# Binding a strand edge and its neighbouring helices on a NIPSNAP domain

The surface covered by this binder had two parts: the edge of a beta strand, offering backbone hydrogen bonds, and an adjoining helical patch rich in aromatic side chains. It belonged to a NIPSNAP domain-containing protein from a Marinimicrobia bacterium. All structures and binding outcomes described here were computed, not measured in a laboratory.

Target sequence: MRSIKRIGFIFLLFATYSQAQIMVVSQNKVVFHKMKEYHELMEKHWNPIFDKLVDEGKLDEVGTLSHAWGDEWNIAGYYKAKDLASFEKAWNEGYEKFAEKTPLNVRNKITSMIMEHKDSIYQLKHSHSRK

Starting minibinder, 69 residues: GGYVISLTAKKDENGKYSFTIDIDPNPDLLAALDVLSMMVFQYFGDEFDEEDKERFRKAYAAARAKILQ

In the starting model, the binder's first strand paired with the target's edge from Met115 to Ile121, while its first helix lay against target residues including Phe87, Trp91 and Tyr95. Each mutant was made from the best design so far, the incumbent, and compared with it. Every edit was in the binder.

## 1. Leu7Pro

Leu7Pro made the modelled interaction much weaker. Leu7, in the middle of the first strand, had formed a backbone hydrogen bond with target Asp119, and the mutant could not be placed reliably on the target. Proline lacks an amide hydrogen and restricts the backbone, so it probably disrupted the strand pairing.

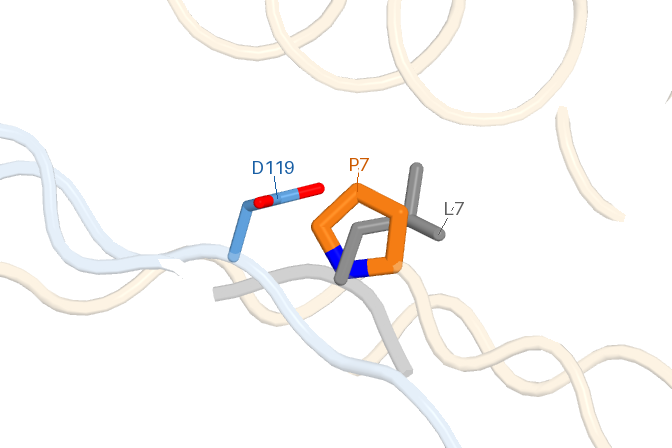
Leu7Pro beside target Asp119, with the old side chain in gray, the new one in orange and the target in blue. Each close-up shows one of several predicted models, with close polar atoms joined by dashes; only those that persist from model to model count as bonds in the text.

## 2. Ala9Leu

With Ala9Leu, the modelled interaction became much stronger. This strand position kept its backbone hydrogen bond to target His117, and the longer side chain now also rested against that histidine. Leucine plausibly buried surface that alanine's methyl group could not reach. This mutant became the incumbent.

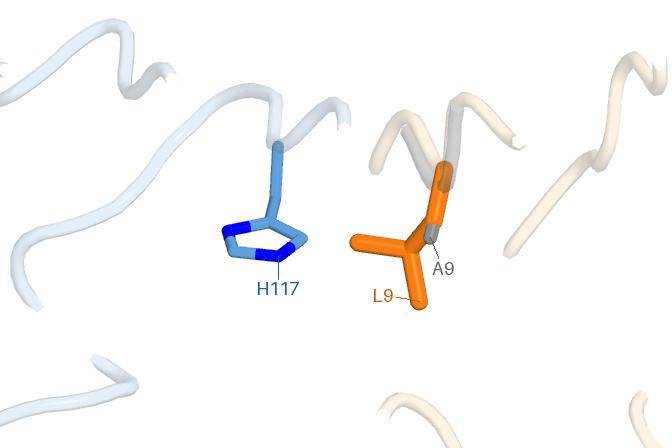
Ala9Leu next to target His117.

## 3. Val35Trp + Gln42Leu

Val35Trp + Gln42Leu, both in the first helix, greatly weakened the modelled interaction. Valine had touched target Leu84, Phe87 and Glu88; tryptophan left Leu84 and reached Trp91 and Asn92. Leucine gave up glutamine's hydrogen bonds to target Trp91 and Asn92, while binder Met38 and Met39 lost contact with target Asn92 and Phe87, respectively. Crowding, lost polar bonds or both could have been responsible.

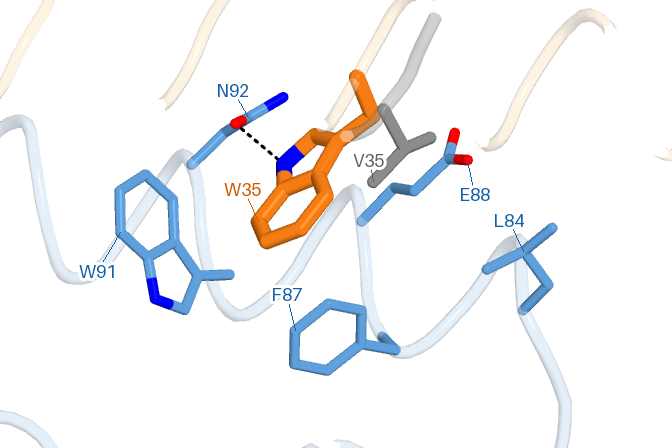
Val35Trp among target Leu84, Phe87, Glu88, Trp91 and Asn92.

## 4. Gln42Lys

Gln42Lys left the modelled interaction far weaker. Lysine kept the hydrogen bonds to target Asn92 and Tyr95 and added a salt bridge to Glu96, but only leaned on Trp91, where glutamine had made a hydrogen bond. That exchange did not readily explain so large a loss.

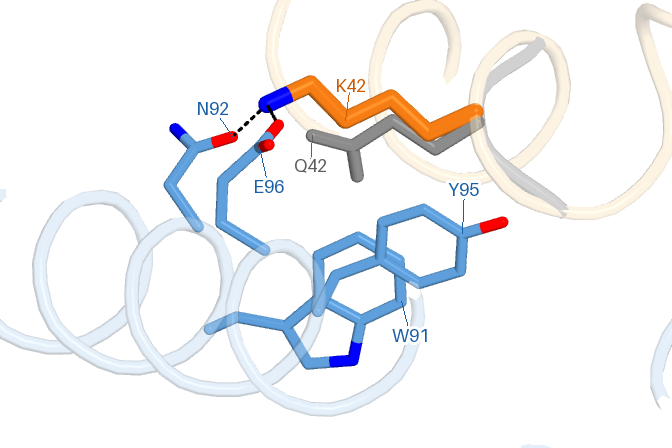
Gln42Lys with target Trp91, Asn92, Tyr95 and Glu96.

## 5. Gly2Asp

The modelled interaction weakened sharply with Gly2Asp. Neither residue at this loop position near the N terminus held a lasting contact with the target. Added charge or reduced flexibility might have mattered, but the contacts offered no explanation.

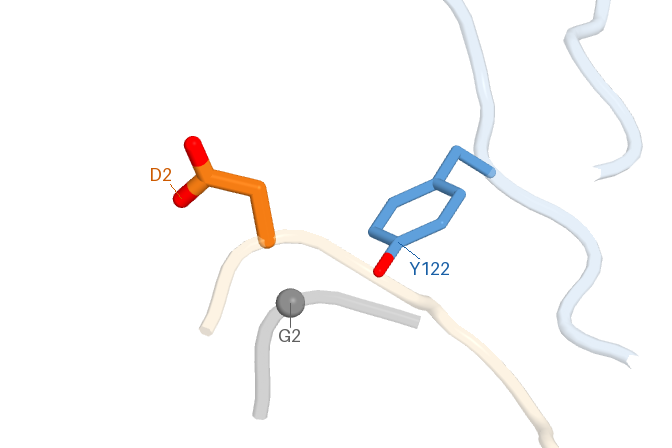
Gly2Asp, shown with target Tyr122.

## 6. Ile5Gly + Ile21Leu

Ile5Gly + Ile21Leu gave a weaker modelled interaction. Glycine preserved the backbone hydrogen bond to target Ile121 but had no side chain to lay against it. Position 21, on the binder's second strand, had no persistent target contact in either form. Lost packing and a floppier strand seemed the likelier cause, although the edits were not separated.

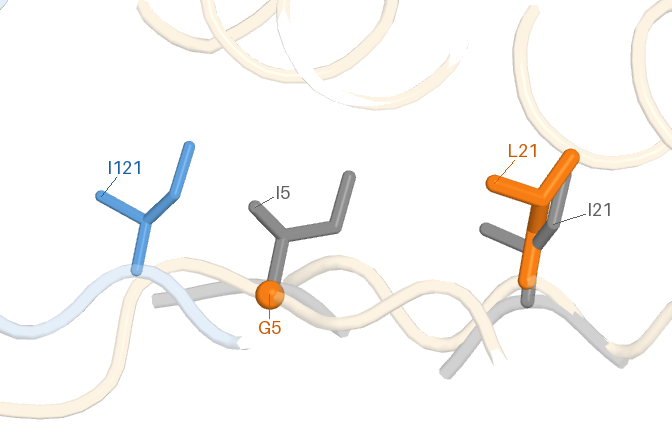
Ile5Gly + Ile21Leu, shown with target Ile121.

## 7. Leu9Pro + Ala32Ser

After Leu9Pro + Ala32Ser, the modelled interaction was much weaker. Proline still touched target His117 but lost the backbone hydrogen bond, and binder Thr8 and Phe44 parted from target Glu116 and Ile114, respectively. Helix position 32 only grazed the target either way. As in the first mutant, suspicion fell on proline in the pairing strand.

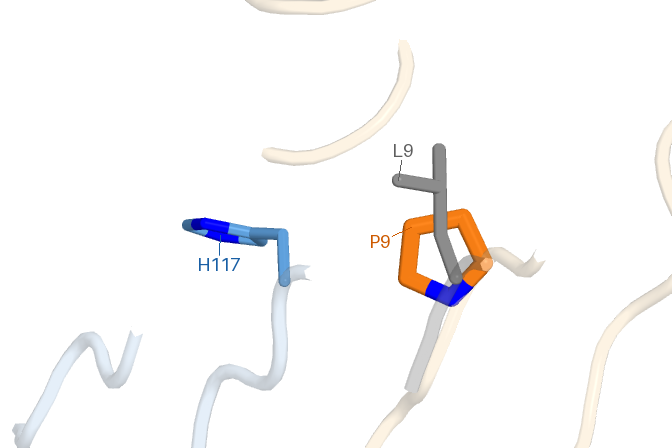
Leu9Pro beside target His117.

## 8. Thr8Ser

Thr8Ser left the modelled interaction essentially unchanged. Threonine had lain against target Glu116 and Lys118, whereas serine, a methyl group smaller, reached only Lys118. The Glu116 contact thus appeared dispensable, though the incumbent kept its threonine.

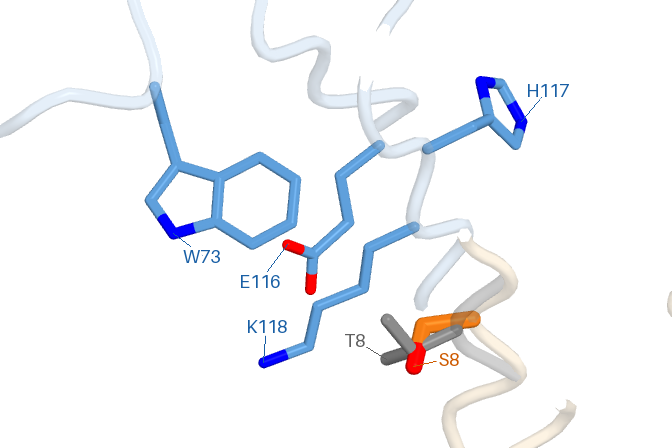
Thr8Ser with target Trp73, Glu116, His117 and Lys118.

## 9. Leu36Val + Tyr43Phe

The helix edits Leu36Val + Tyr43Phe made no clear difference to the modelled interaction and were not kept. Valine held on to target Ile121 but lost Asp119. Phenylalanine retained tyrosine's contacts with target Trp46 and Tyr95 and added Phe98 and Thr111. Either these changes mattered little or they offset each other.

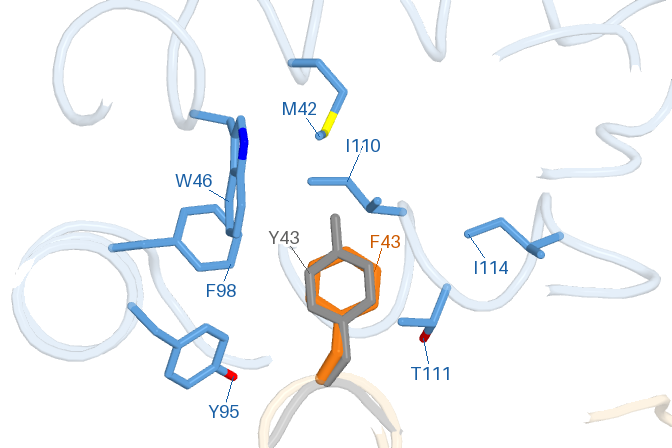
Tyr43Phe amid target residues including Trp46, Tyr95, Phe98 and Thr111.

## 10. Thr8Val + Leu9Ile

The modelled interaction held steady with Thr8Val + Leu9Ile. Valine touched target Glu116 and Lys118 as threonine had, and isoleucine reproduced leucine's backbone bond and packing with target His117. Both beta-branched residues suit strands, and the hydroxyl at position 8 seemed unnecessary. The incumbent stayed.

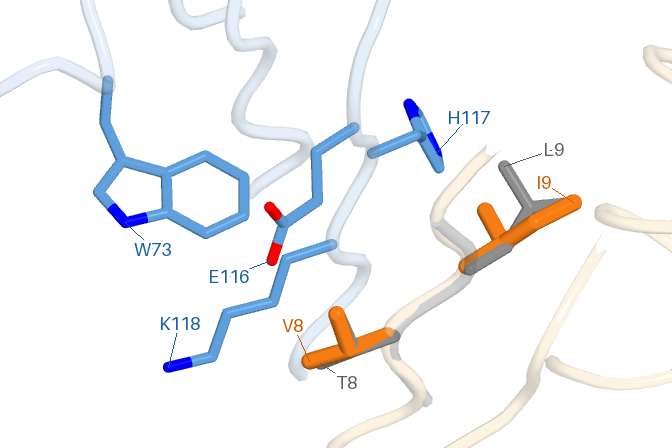
Thr8Val + Leu9Ile with target Trp73, Glu116, His117 and Lys118.

## 11. Lys11Arg + Tyr43Arg

Lys11Arg + Tyr43Arg strengthened the modelled interaction. On the strand, Arg11 kept the backbone bond to target Met115 and added hydrogen bonds to the backbone of Thr111, Ser112 and Ile114. On the helix, Arg43 left target Trp46, lay against Trp91 and Tyr95, hydrogen-bonded to Ser26 and His117, and formed a salt bridge with Asp119.

Arginine's long side chain can donate several hydrogen bonds at once, which plausibly suited both sites, although this mutant could not apportion the credit. Both edits joined Leu9 in the new incumbent.

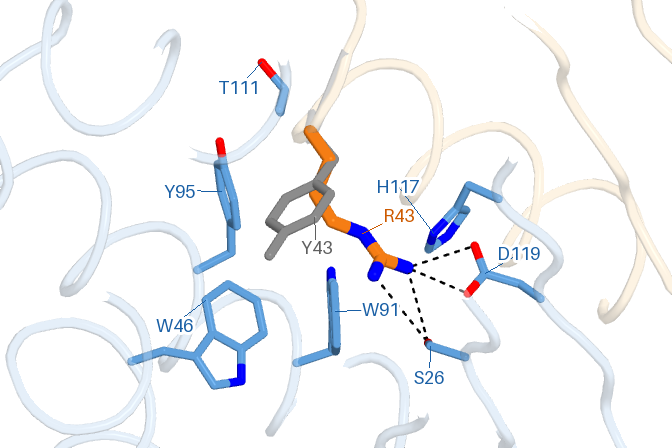
Tyr43Arg among target Ser26, Trp46, Trp91, Tyr95, Thr111, His117 and Asp119.

## 12. Ala31Pro

Ala31Pro had no appreciable effect on the modelled interaction and was not adopted. Both residues merely brushed target Leu84. Proline often disturbs a helix, but this position at the margin of the interface apparently accommodated it.

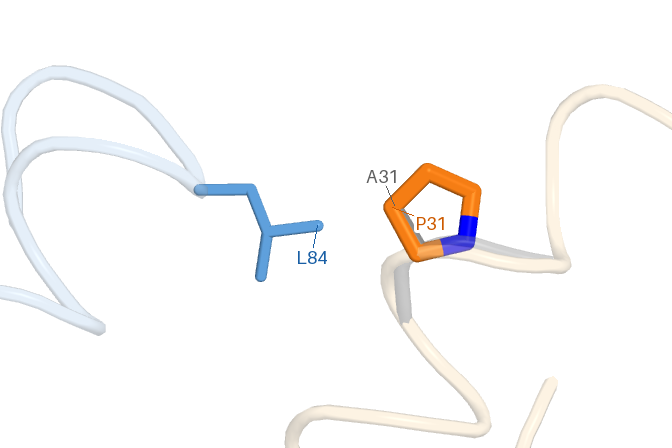
Ala31Pro near target Leu84.

## 13. Tyr3Leu + Arg43Phe

A much weaker modelled interaction followed Tyr3Leu + Arg43Phe. Leu3, in the opening loop, settled against target Tyr122. Phe43 touched target Trp46, Tyr95, Phe98 and Thr111, but could not replace arginine's polar bonds to Ser26, His117 and Asp119. Losing that network was the more plausible cause.

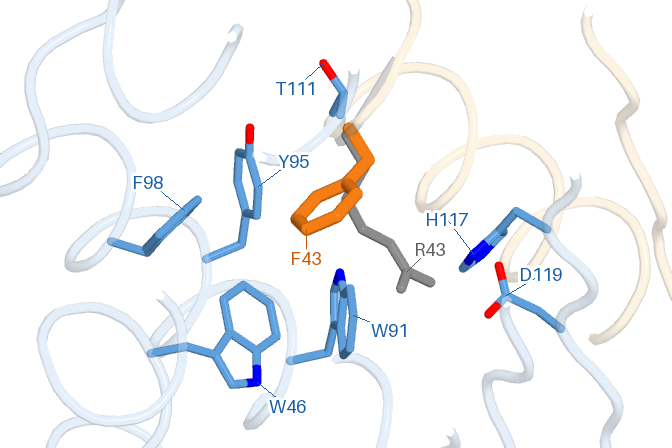
Arg43Phe with target residues including Trp46, Tyr95, Phe98, His117 and Asp119.

## 14. Tyr3Leu + Gln42Lys

With Tyr3Leu + Gln42Lys, the modelled interaction stayed about level, and neither edit was retained. Leu3 only skimmed the target, while Lys42 again traded a hydrogen bond to target Trp91 for a salt bridge to Glu96. Lysine had been costly in mutant 4, so its effect apparently depended on the surrounding sequence, perhaps the neighbouring Arg43. The tolerance of Leu3 here also pointed toward Arg43Phe as the previous mutant's liability.

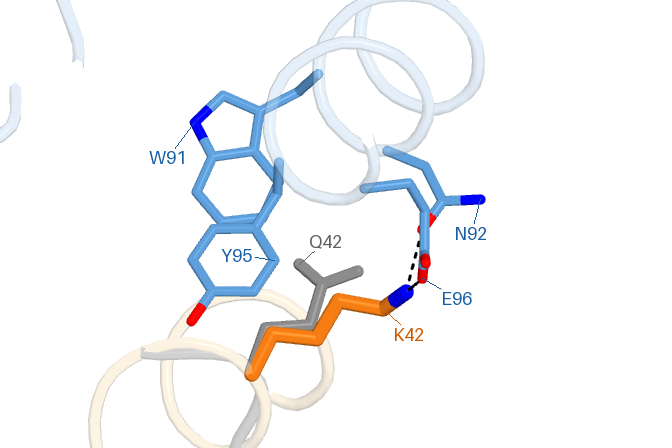
Gln42Lys beside target Trp91, Asn92, Tyr95 and Glu96.

## 15. Leu9Lys + Phe44Asn

Leu9Lys + Phe44Asn weakened the modelled interaction severely. Lysine kept leucine's contacts with target His117. On the helix, Phe44 had covered target Thr111, Ile114 and His117, whereas asparagine scarcely reached Thr111. Binder Arg11 also lost its bonds to target Ser112 and Ile114. Two polar replacements probably undid the hydrophobic packing around the histidine, in unknown shares.

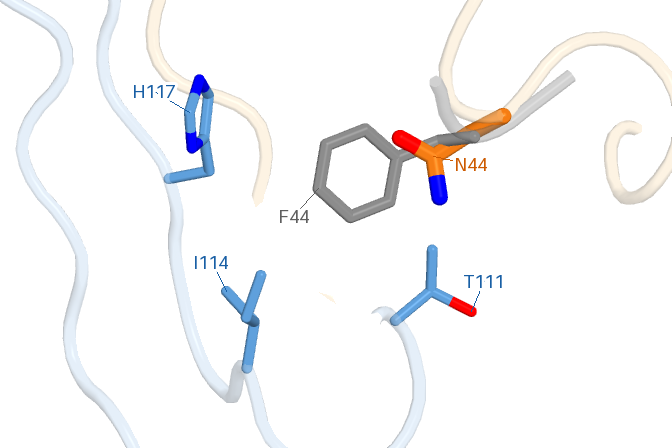
Phe44Asn with target Thr111, Ile114 and His117.

## 16. Arg11Tyr + Leu36Lys

The modelled interaction became far weaker with Arg11Tyr + Leu36Lys. Tyrosine kept the backbone pairing with target Met115 but lost the bonds to Thr111, Ser112 and Ile114. Lys36 maintained leucine's contacts and added a hydrogen bond to the backbone of target Asp119, yet binder Ile5 came away from target Ile121. The strand seemed to have loosened at both ends, and either edit could have contributed.

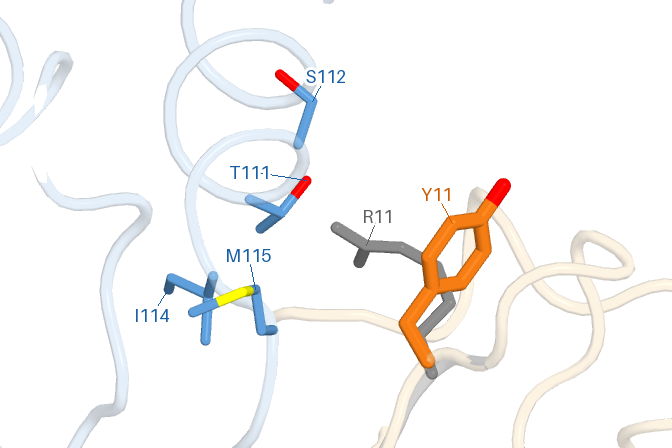
Arg11Tyr near target Thr111, Ser112, Ile114 and Met115.

## 17. Gln42Lys + Phe56Leu

Gln42Lys + Phe56Leu produced a modelled interaction comparable to the incumbent's, so neither was carried forward. Lys42 again reached target Glu96, while binder Arg43 lost its packing against target Trp91 and Tyr95 and gained a hydrogen bond to target Tyr38. Position 56, in the second helix, made no sustained target contact. Once more, lysine was tolerated in a design carrying Arg11 and Arg43.

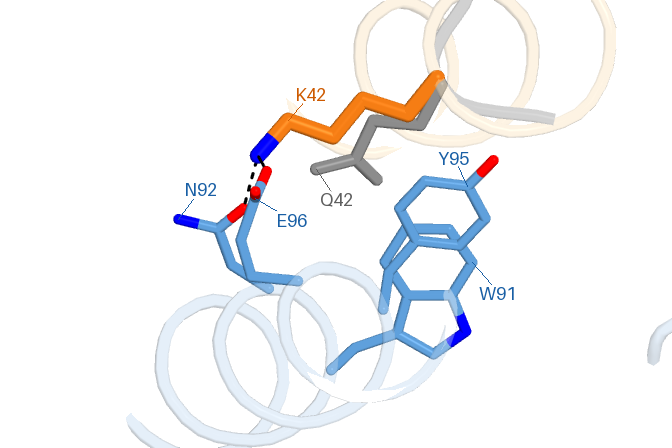
Gln42Lys among target Trp91, Asn92, Tyr95 and Glu96.

## 18. Leu7Asp

Leu7Asp caused a large weakening of the modelled interaction. The backbone hydrogen bond to target Asp119 survived, but the new carboxylate sat close to that residue's own negative charge. Repulsion was a likely cause, perhaps compounded by aspartate's poor fit to strands.

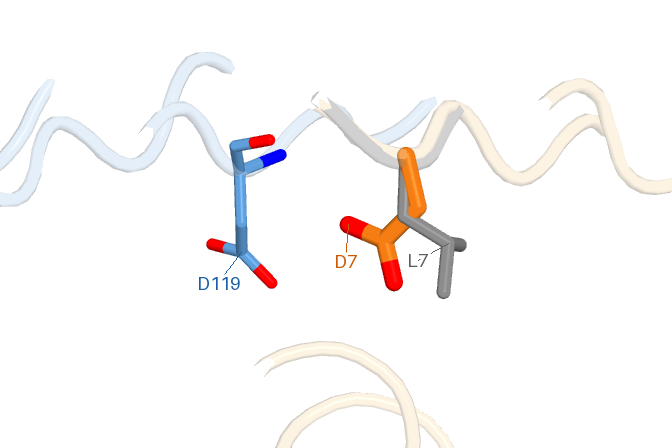
Leu7Asp next to target Asp119.

## 19. Ala31Pro + Asp49Ser

Ala31Pro + Asp49Ser left the modelled interaction much as it was. Pro31, like alanine, had only a glancing contact with target Leu84, and loop position 49 had no regular partner on the target before or after. The incumbent remained.

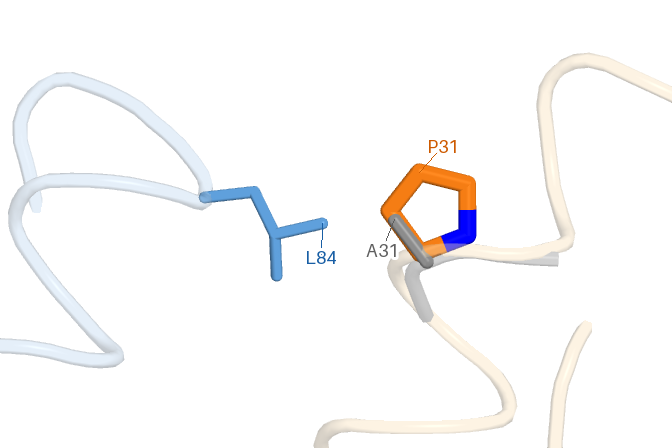
Ala31Pro, shown with target Leu84.

## The final design and what this target wants

The best design was mutant 11, carrying Ala9Leu + Lys11Arg + Tyr43Arg. Its modelled interaction was much stronger than the starting design's, and its interface was predicted with confidence.

Final sequence: GGYVISLTLKRDENGKYSFTIDIDPNPDLLAALDVLSMMVFQRFGDEFDEEDKERFRKAYAAARAKILQ

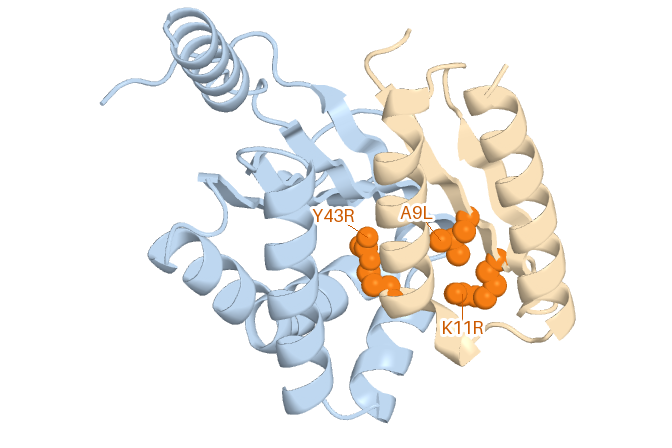
The whole final complex, with the target in pale blue, the binder in pale orange and the side chains changed from the start as orange spheres.

The predictions favored an unbroken strand, with binder positions 5, 7, 9 and 11 pairing with target Ile121, Asp119, His117 and Met115. Along it, they favored keeping hydrophobic residues at 5 and 7, a larger aliphatic residue such as leucine or isoleucine at 9, and arginine at 11 to reach the target's backbone. Position 8 was more permissive.

On the helix, the favored arrangement had Val35, Leu36, Met39 and Phe44 supplying hydrophobic packing, and Arg43 reaching past the target's aromatic rings to Ser26, His117 and Asp119. Glutamine was the safer choice at binder position 42, where lysine depended on context. Most evidence for the helix and for Arg11 came from paired edits, and Met39 was never varied.

The predictions argued against proline in the pairing strand, a negative charge beside target Asp119 and, for unexplained reasons, aspartate at binder position 2. With less certainty, they also disfavored glycine at 5, tryptophan at 35, leucine at 42, and polar replacements for the hydrophobic residues at 9, 36 and 44.